# Designing a minibinder against a bacterial DUF559 domain-containing protein

Target sequence, which may be one domain of the full protein: MSKKRNYIISNPKLKAYARQLRNNSTLAEVLLWQKIKRKALGVGFHRQVPINEFIVDFYCHEIQLAIEIDGSSHDTQYDYDYRRQNILETKGVECIRFEDIAIKKELFSVLLALESKVEQLIKHES

Starting minibinder, 88 residues: SPLFTLEEIAGYEEEAQIAVFAWILLRAIDALEEGEADAEAVRKRIKEILPFLKEAERRSRNPSNRAQFRKLYEAFSALLAEVERQEQ

The site on this DUF559 protein runs from an N-terminal loop containing Y7 and I9, along a helix bearing L14, Y17 and L21, to a helical surface around V30, L31, K104 and L107. The binder lays helix 2 across this site and sets helix 4 against the target's loop and its L14 and Y17.

All structures here are computer models, and the effects on binding come from scoring them rather than from measurement. Each variant is made from the best design so far and compared with it.

## Helix 2 and the contacts around it

What happens when the binder receives A16D and W23Y together?

Prediction: The calculation finds little difference, and the starting design stays. In helix 2, binder A16 rests against target Q34, while D16 also hydrogen-bonds to it and touches target V30. Binder Y23 keeps the tryptophan's packing against target L31, K104 and L107 but loses its hydrogen bond to the K104 backbone. Elsewhere, binder E87 gains a salt bridge to target R5. This variant alone cannot distinguish small effects from cancelling ones.

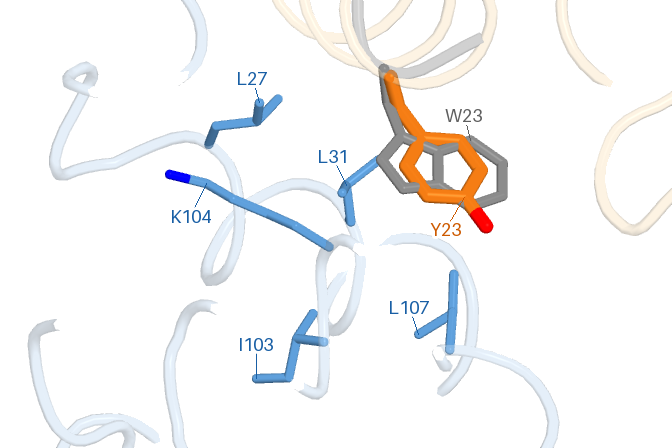
W23Y is shown with target L27, L31, I103, K104 and L107, with the old side chain gray, the new one orange and the target's residues blue. The close-ups each come from a single predicted structure, whose polar contacts are dashed; the description keeps to bonds found in a majority of the models.

How does the binder fare with W23F?

Prediction: Predicted binding is essentially unchanged. Phenylalanine covers target L31, K104 and L107 as tryptophan does, but its ring has no donor for the K104 backbone. The salt bridge from binder E8 to target K35 also disappears. Aromatic packing appears to matter more here than either polar contact.

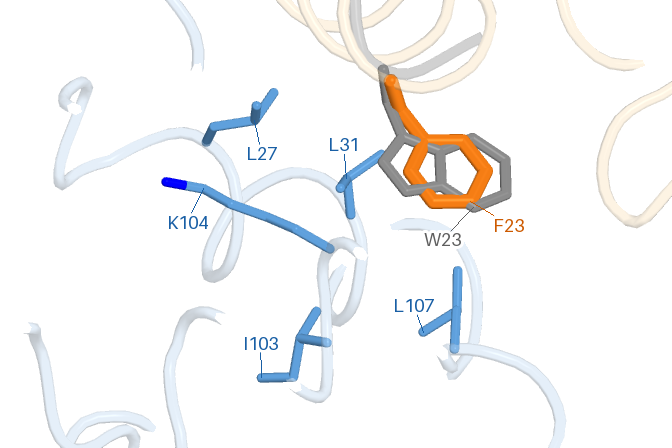
W23F is shown with target L27, L31, I103, K104 and L107.

What follows from pairing Y12N, in a binder loop, with Q86F in helix 4?

Prediction: The pair is neither favored nor disfavored by the calculation. Binder Y12 leans on target Q34, whereas N12 hydrogen-bonds to target Q34 and K37. Binder F86 makes the opposite trade, packing against target I8 where glutamine bonds to its backbone. The contact with target Y7 survives, as does the hydrogen bond to target R5, which uses the binder's backbone.

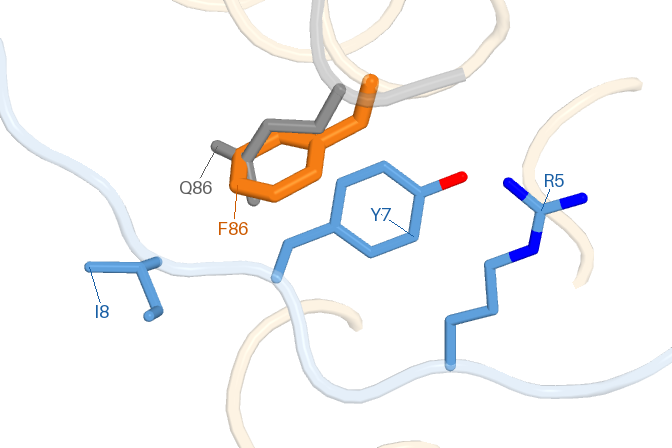
Q86F appears beside target R5, Y7 and I8.

What does L25H do in the binder's helix 2?

Prediction: The variant is predicted to bind about as well as the start. Leucine touches target L14 and Y17, while histidine keeps only Y17. Binder I29 also loses target L14, and binder E82 loses target I9 and a hydrogen bond to the S10 backbone. The contacts do not explain why these losses cost so little.

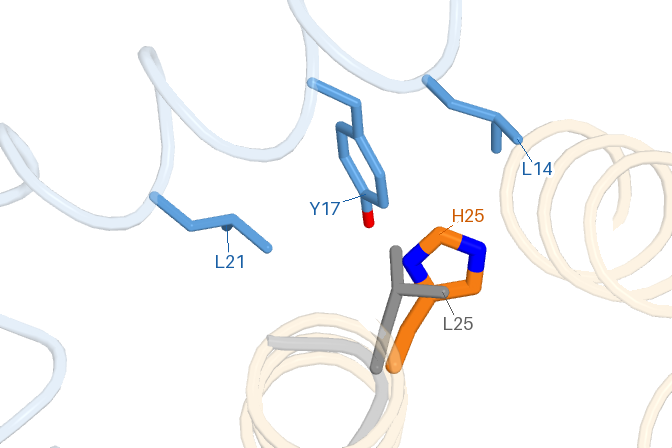
L25H is drawn with target L14, Y17 and L21.

How does the binder respond to W23Y alone?

Prediction: By the score, it is level with the start. The ring again lies against target L31, K104 and L107 without the backbone hydrogen bond. Binder A22 picks up target L27, and binder E8 loses its salt bridge to target K35. Tyrosine thus seems acceptable without help from A16D.

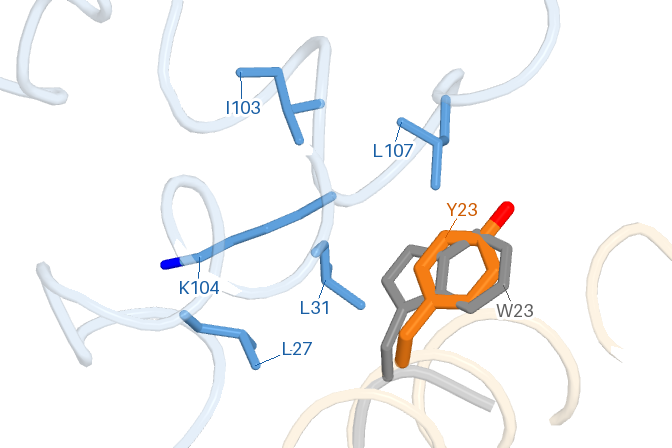
The single mutation W23Y is shown with target L27, L31, I103, K104 and L107.

What if the same binder position becomes acidic, through W23E?

Prediction: This is a predicted loss, and W23 stays. Glutamate forms a salt bridge with target K104 and touches target L27, but gives up target L31 and L107 along with the backbone hydrogen bond. Since phenylalanine and tyrosine manage without that bond, the likely cost is replacing a broad ring with a charge beside nonpolar side chains.

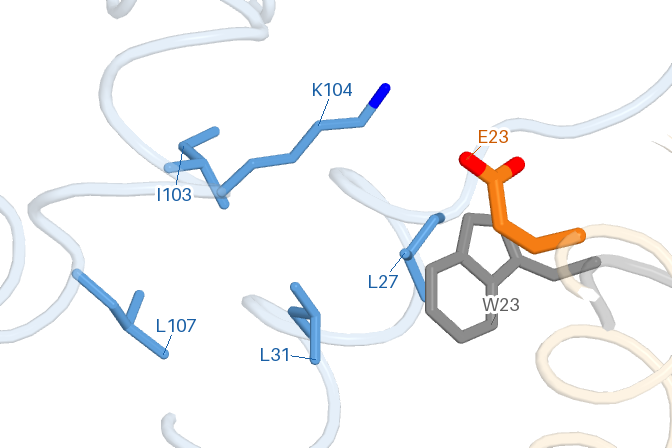
W23E is shown with target L27, L31, I103, K104 and L107.

What comes of combining G35Y, in a binder loop, with E87V in helix 4?

Prediction: There is no clear predicted gain or loss. Binder G35 only grazes target K4, R5 and N6, and tyrosine likewise just brushes R5 and N6. Binder V87 still rests on target Y7 but cannot make glutamate's hydrogen bond to it. The salt bridge between binder E8 and target K35 again drops out without apparent cost.

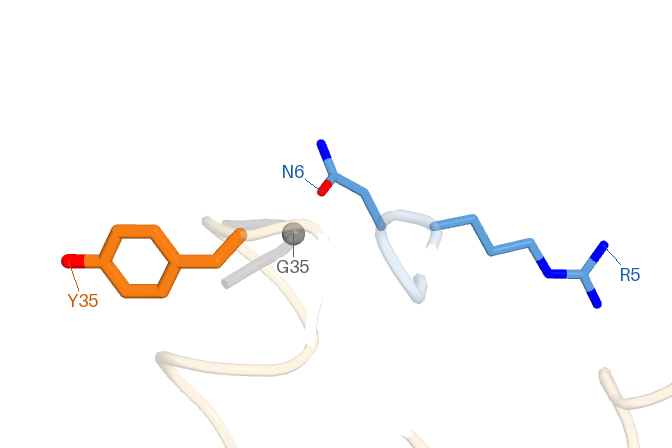
G35Y appears with target R5 and N6.

How does Q86V affect the binder near the end of helix 4?

Prediction: Predicted binding holds steady. Valine sits against target R5 and Y7, and the hydrogen bonds from binder Q86 to target R5 and the I8 backbone are gone. Together with the variant containing Q86F, this suggests that nonpolar contact can stand in for polar contact here.

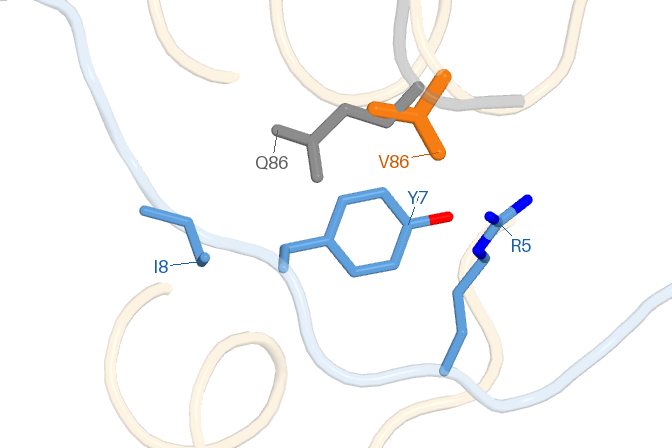
Q86V is drawn with target R5, Y7 and I8.

What happens with the adjacent helix 2 mutations L25S and L26E?

Prediction: The variant is inferior by the score and is dropped. Binder S25 has no lasting contact, where leucine touches target L14 and Y17. Binder L26 lies against target A18, L21 and R22, but E26 instead hydrogen-bonds to target Q34 and forms salt bridges with K37 and R38 in a changed pose. Binder K71 loses target Y17, and binder E82 loses hydrogen bonds to target S10 and N11. The leucines probably help seat the helix, though neither mutation can be blamed alone.

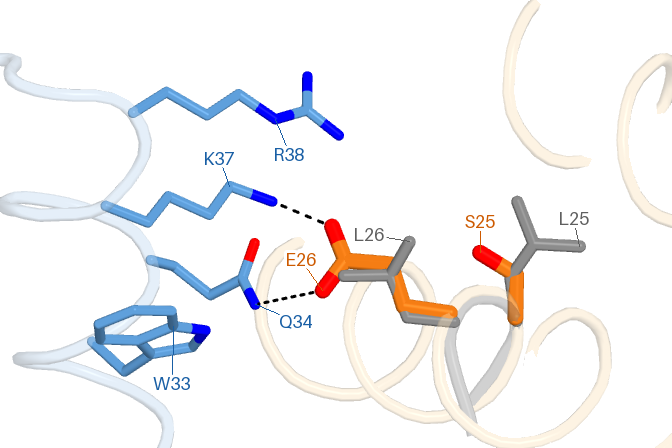
L25S and L26E are shown with target W33, Q34, K37 and R38, with the earlier binder overlaid on the variant's pose.

What does W23H do for the binder?

Prediction: The calculation rates it about equal to the start. Histidine, which also has a ring NH, keeps the hydrogen bond to the target's K104 backbone and the contact with L31. Packing against target K104 and L107 is lost, as is the bridge from binder E8 to target K35. Even a small aromatic ring seems sufficient.

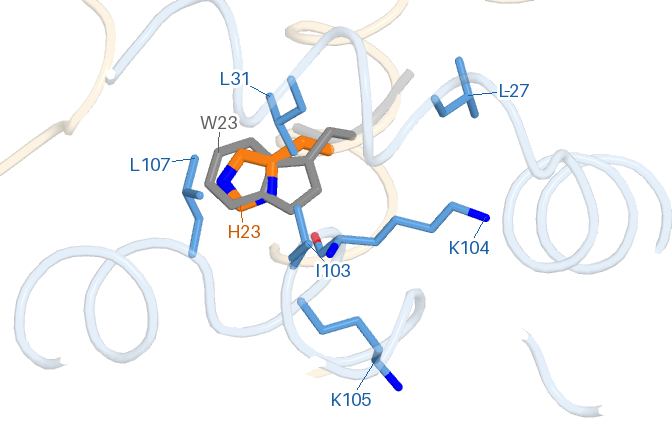
W23H is shown with target L27, L31, I103, K104, K105 and L107.

What results from reversing a charge in helix 2 with R27D?

Prediction: The predicted loss is large, so R27 stays. Binder R27 lies against target K105 despite their like charges, and an acid might seem a natural partner. Yet the variant cannot be placed reliably on the target, leaving no new contacts to explain the result. Possibly the short aspartate sacrifices packing, or unsettles a helix that already carries binder D30 and E34.

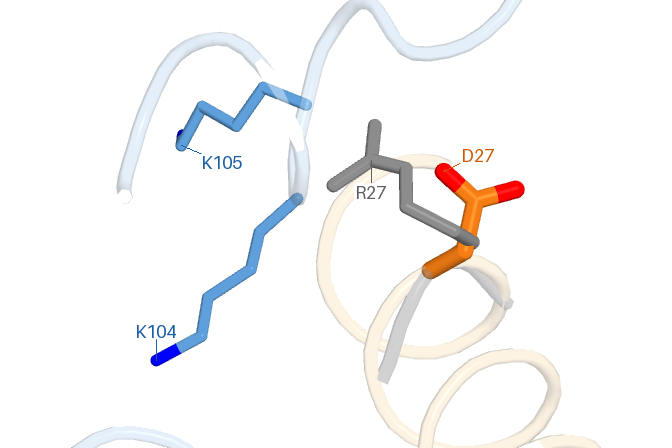
R27D is shown with target K104 and K105, with the variant overlaid on the earlier design's pose.

## Helix 4 and its surroundings

How does the binder fare with R59K in helix 3 and A78L in helix 4?

Prediction: It is predicted to bind better, and both mutations are carried forward. Binder position 59 has no lasting target contact with either side chain. Binder A78 touches target L14, and the longer leucine reaches target N11 too. Fuller packing at 78 is the plausible cause, although the pair does not isolate it.

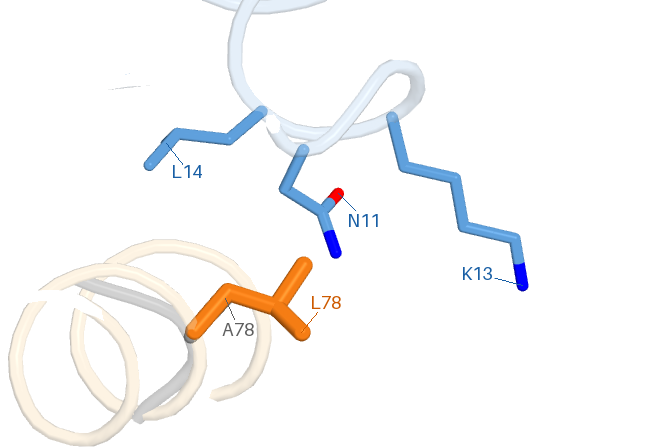
A78L appears with target N11, K13 and L14.

What does A75F do, one turn away on helix 4?

Prediction: Predicted binding is improved, making this the best design so far. Binder A75 reaches only target Y17, whereas phenylalanine spans target K13, L14 and Y17. Binder I29 gains target I9, while binder L78 lets go of target N11. The ring probably fills space that alanine leaves open among a leucine, a tyrosine and the nonpolar stem of a lysine.

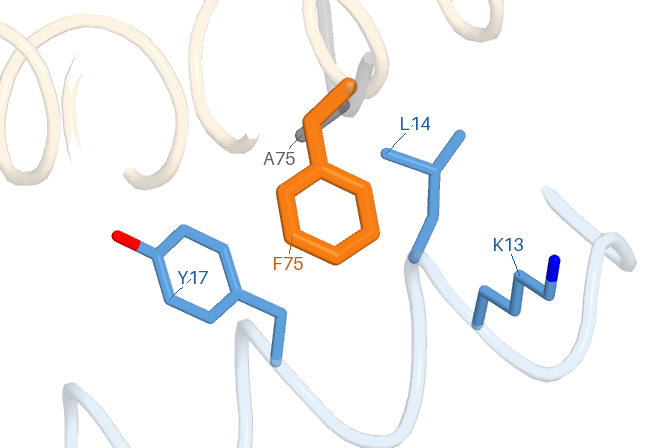
A75F is drawn with target K13, L14 and Y17.

What is the effect of A37E, in the binder loop after helix 2?

Prediction: The calculation shows no real preference, and A37 stays. Alanine skims target K4, and glutamate makes only glancing contact with target K4, R5 and Y7. Binder D38 trades a hydrogen bond to target S2 for contact with K4, binder E87 gains a salt bridge to target R5, and binder A39 leaves target Y7. Merely placing an acid near basic residues appears insufficient.

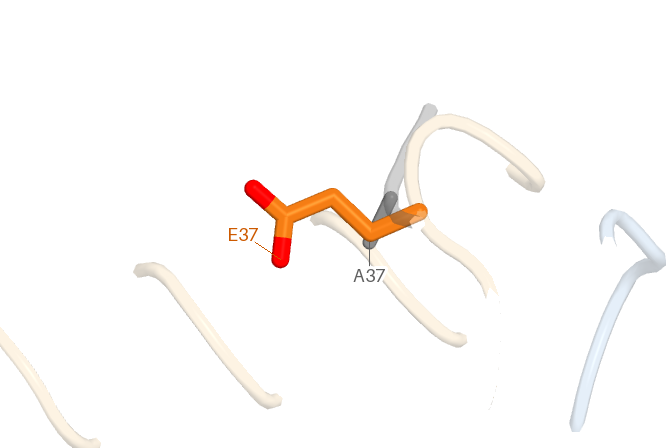
A37E is shown with no target residue near enough to be drawn.

What happens when W23Y accompanies K71P in the binder?

Prediction: The pair is disfavored by the calculation and is not kept. Binder Y23 touches target L31 and K104 but loses L107 and the backbone hydrogen bond. In helix 4, P71 lacks lysine's contact with target Y17, although binder A22 gains one. Proline tends to disrupt helices, and W23Y alone is neutral in the starting design, so K71P is the likelier cause. It is not tested separately.

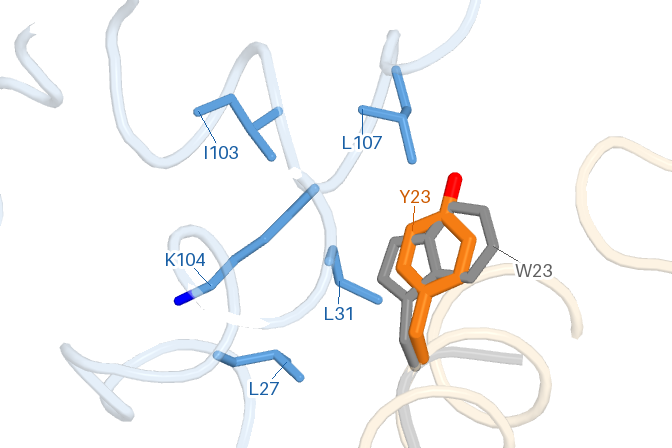
W23Y, from the variant that also carries K71P, is shown with target L27, L31, I103, K104 and L107.

## The rim of the interface

How does the binder respond to A19F, early in helix 2?

Prediction: The variant is superior by the score, and F19 is carried forward. Alanine meets only target V30, while phenylalanine also covers target T26 and L27. As at binder position 75, a small residue already facing the target gives way to a ring, which probably buries more nonpolar surface.

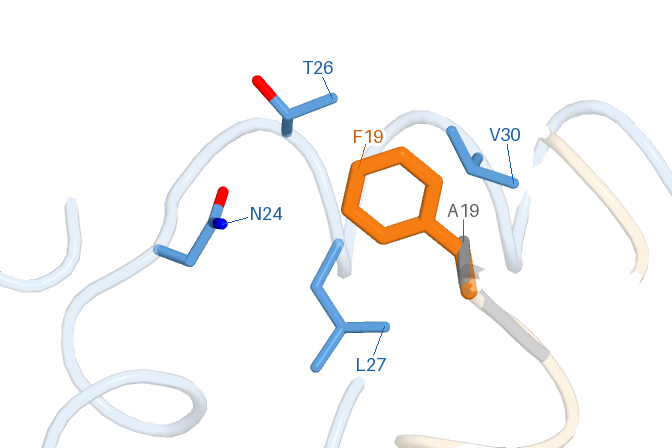
A19F appears with target N24, T26, L27 and V30.

What does an aromatic ring do in helix 4 with L78Y?

Prediction: Predicted binding is about the same, so L78 stays. Tyrosine keeps target L14 and adds target N11. Binder V83 gains target Y7, but binder L79 loses target L14. The larger side chain seems to redistribute packing more than it adds to it.

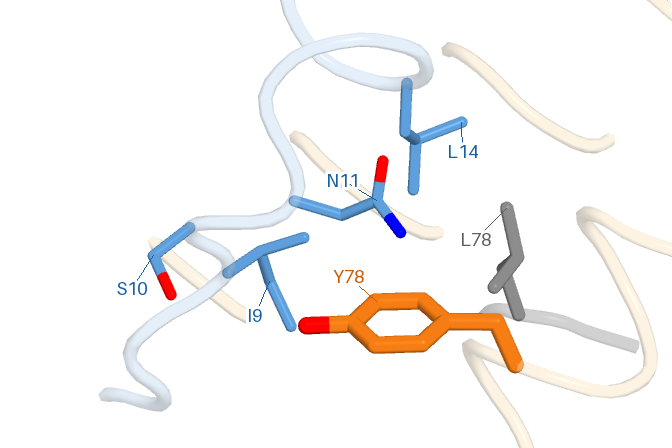
L78Y is drawn with target I9, S10, N11 and L14.

What follows from lengthening an acidic residue in a binder loop with D38E?

Prediction: The two designs are comparable by the score, and D38 stays. Glutamate rests against target K4, which aspartate only brushes, and binder E82 gains a hydrogen bond to target S10. Contact so near the target's N-terminus may be too mobile to contribute much.

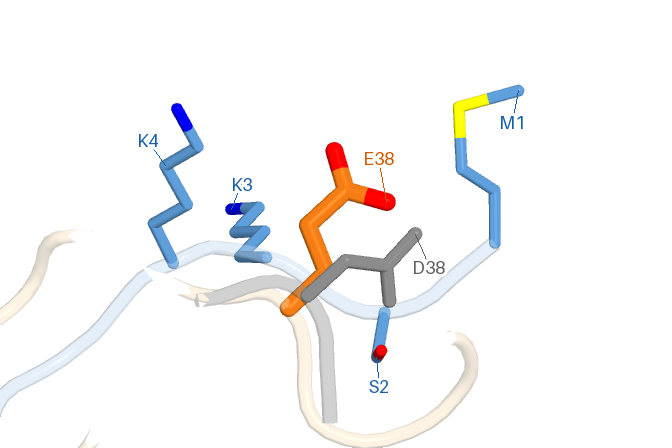
D38E is shown with target M1, S2, K3 and K4.

## The interface as a whole

The best design overall carries A19F, R59K, A75F and A78L. It is predicted to bind far better than the start, and its interface is modelled with confidence.

Final sequence: SPLFTLEEIAGYEEEAQIFVFAWILLRAIDALEEGEADAEAVRKRIKEILPFLKEAERKSRNPSNRAQFRKLYEFFSLLLAEVERQEQ

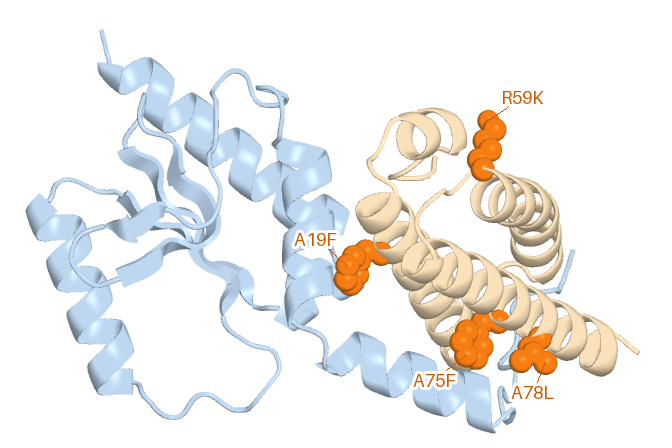
The final complex shows the target in pale blue and the binder in pale orange, with side chains that differ from the start as orange spheres.

The predictions favor a broad nonpolar face on binder helices 2 and 4. The clearest gains come from phenylalanine at binder position 19, over target T26, L27 and V30, and at 75, over target K13, L14 and Y17. Leucine at binder 78 probably helps, and tyrosine serves about equally. Binder position 23 suits an aromatic ring against target L31, with tryptophan, phenylalanine, tyrosine and histidine comparable in the starting design.

The calculation also favors keeping the binder's L25 and L26 pair against the target helix spanning L14 to R22, and prefers arginine to aspartate at binder 27 despite nearby target K105. The mutations tried in the binder's loops and at positions 86 and 87 make little predicted difference. The predictions argue against acids at binder 23 or 27, against trading the leucine pair for polar residues even when salt bridges form, and, less certainly, against proline at binder 71.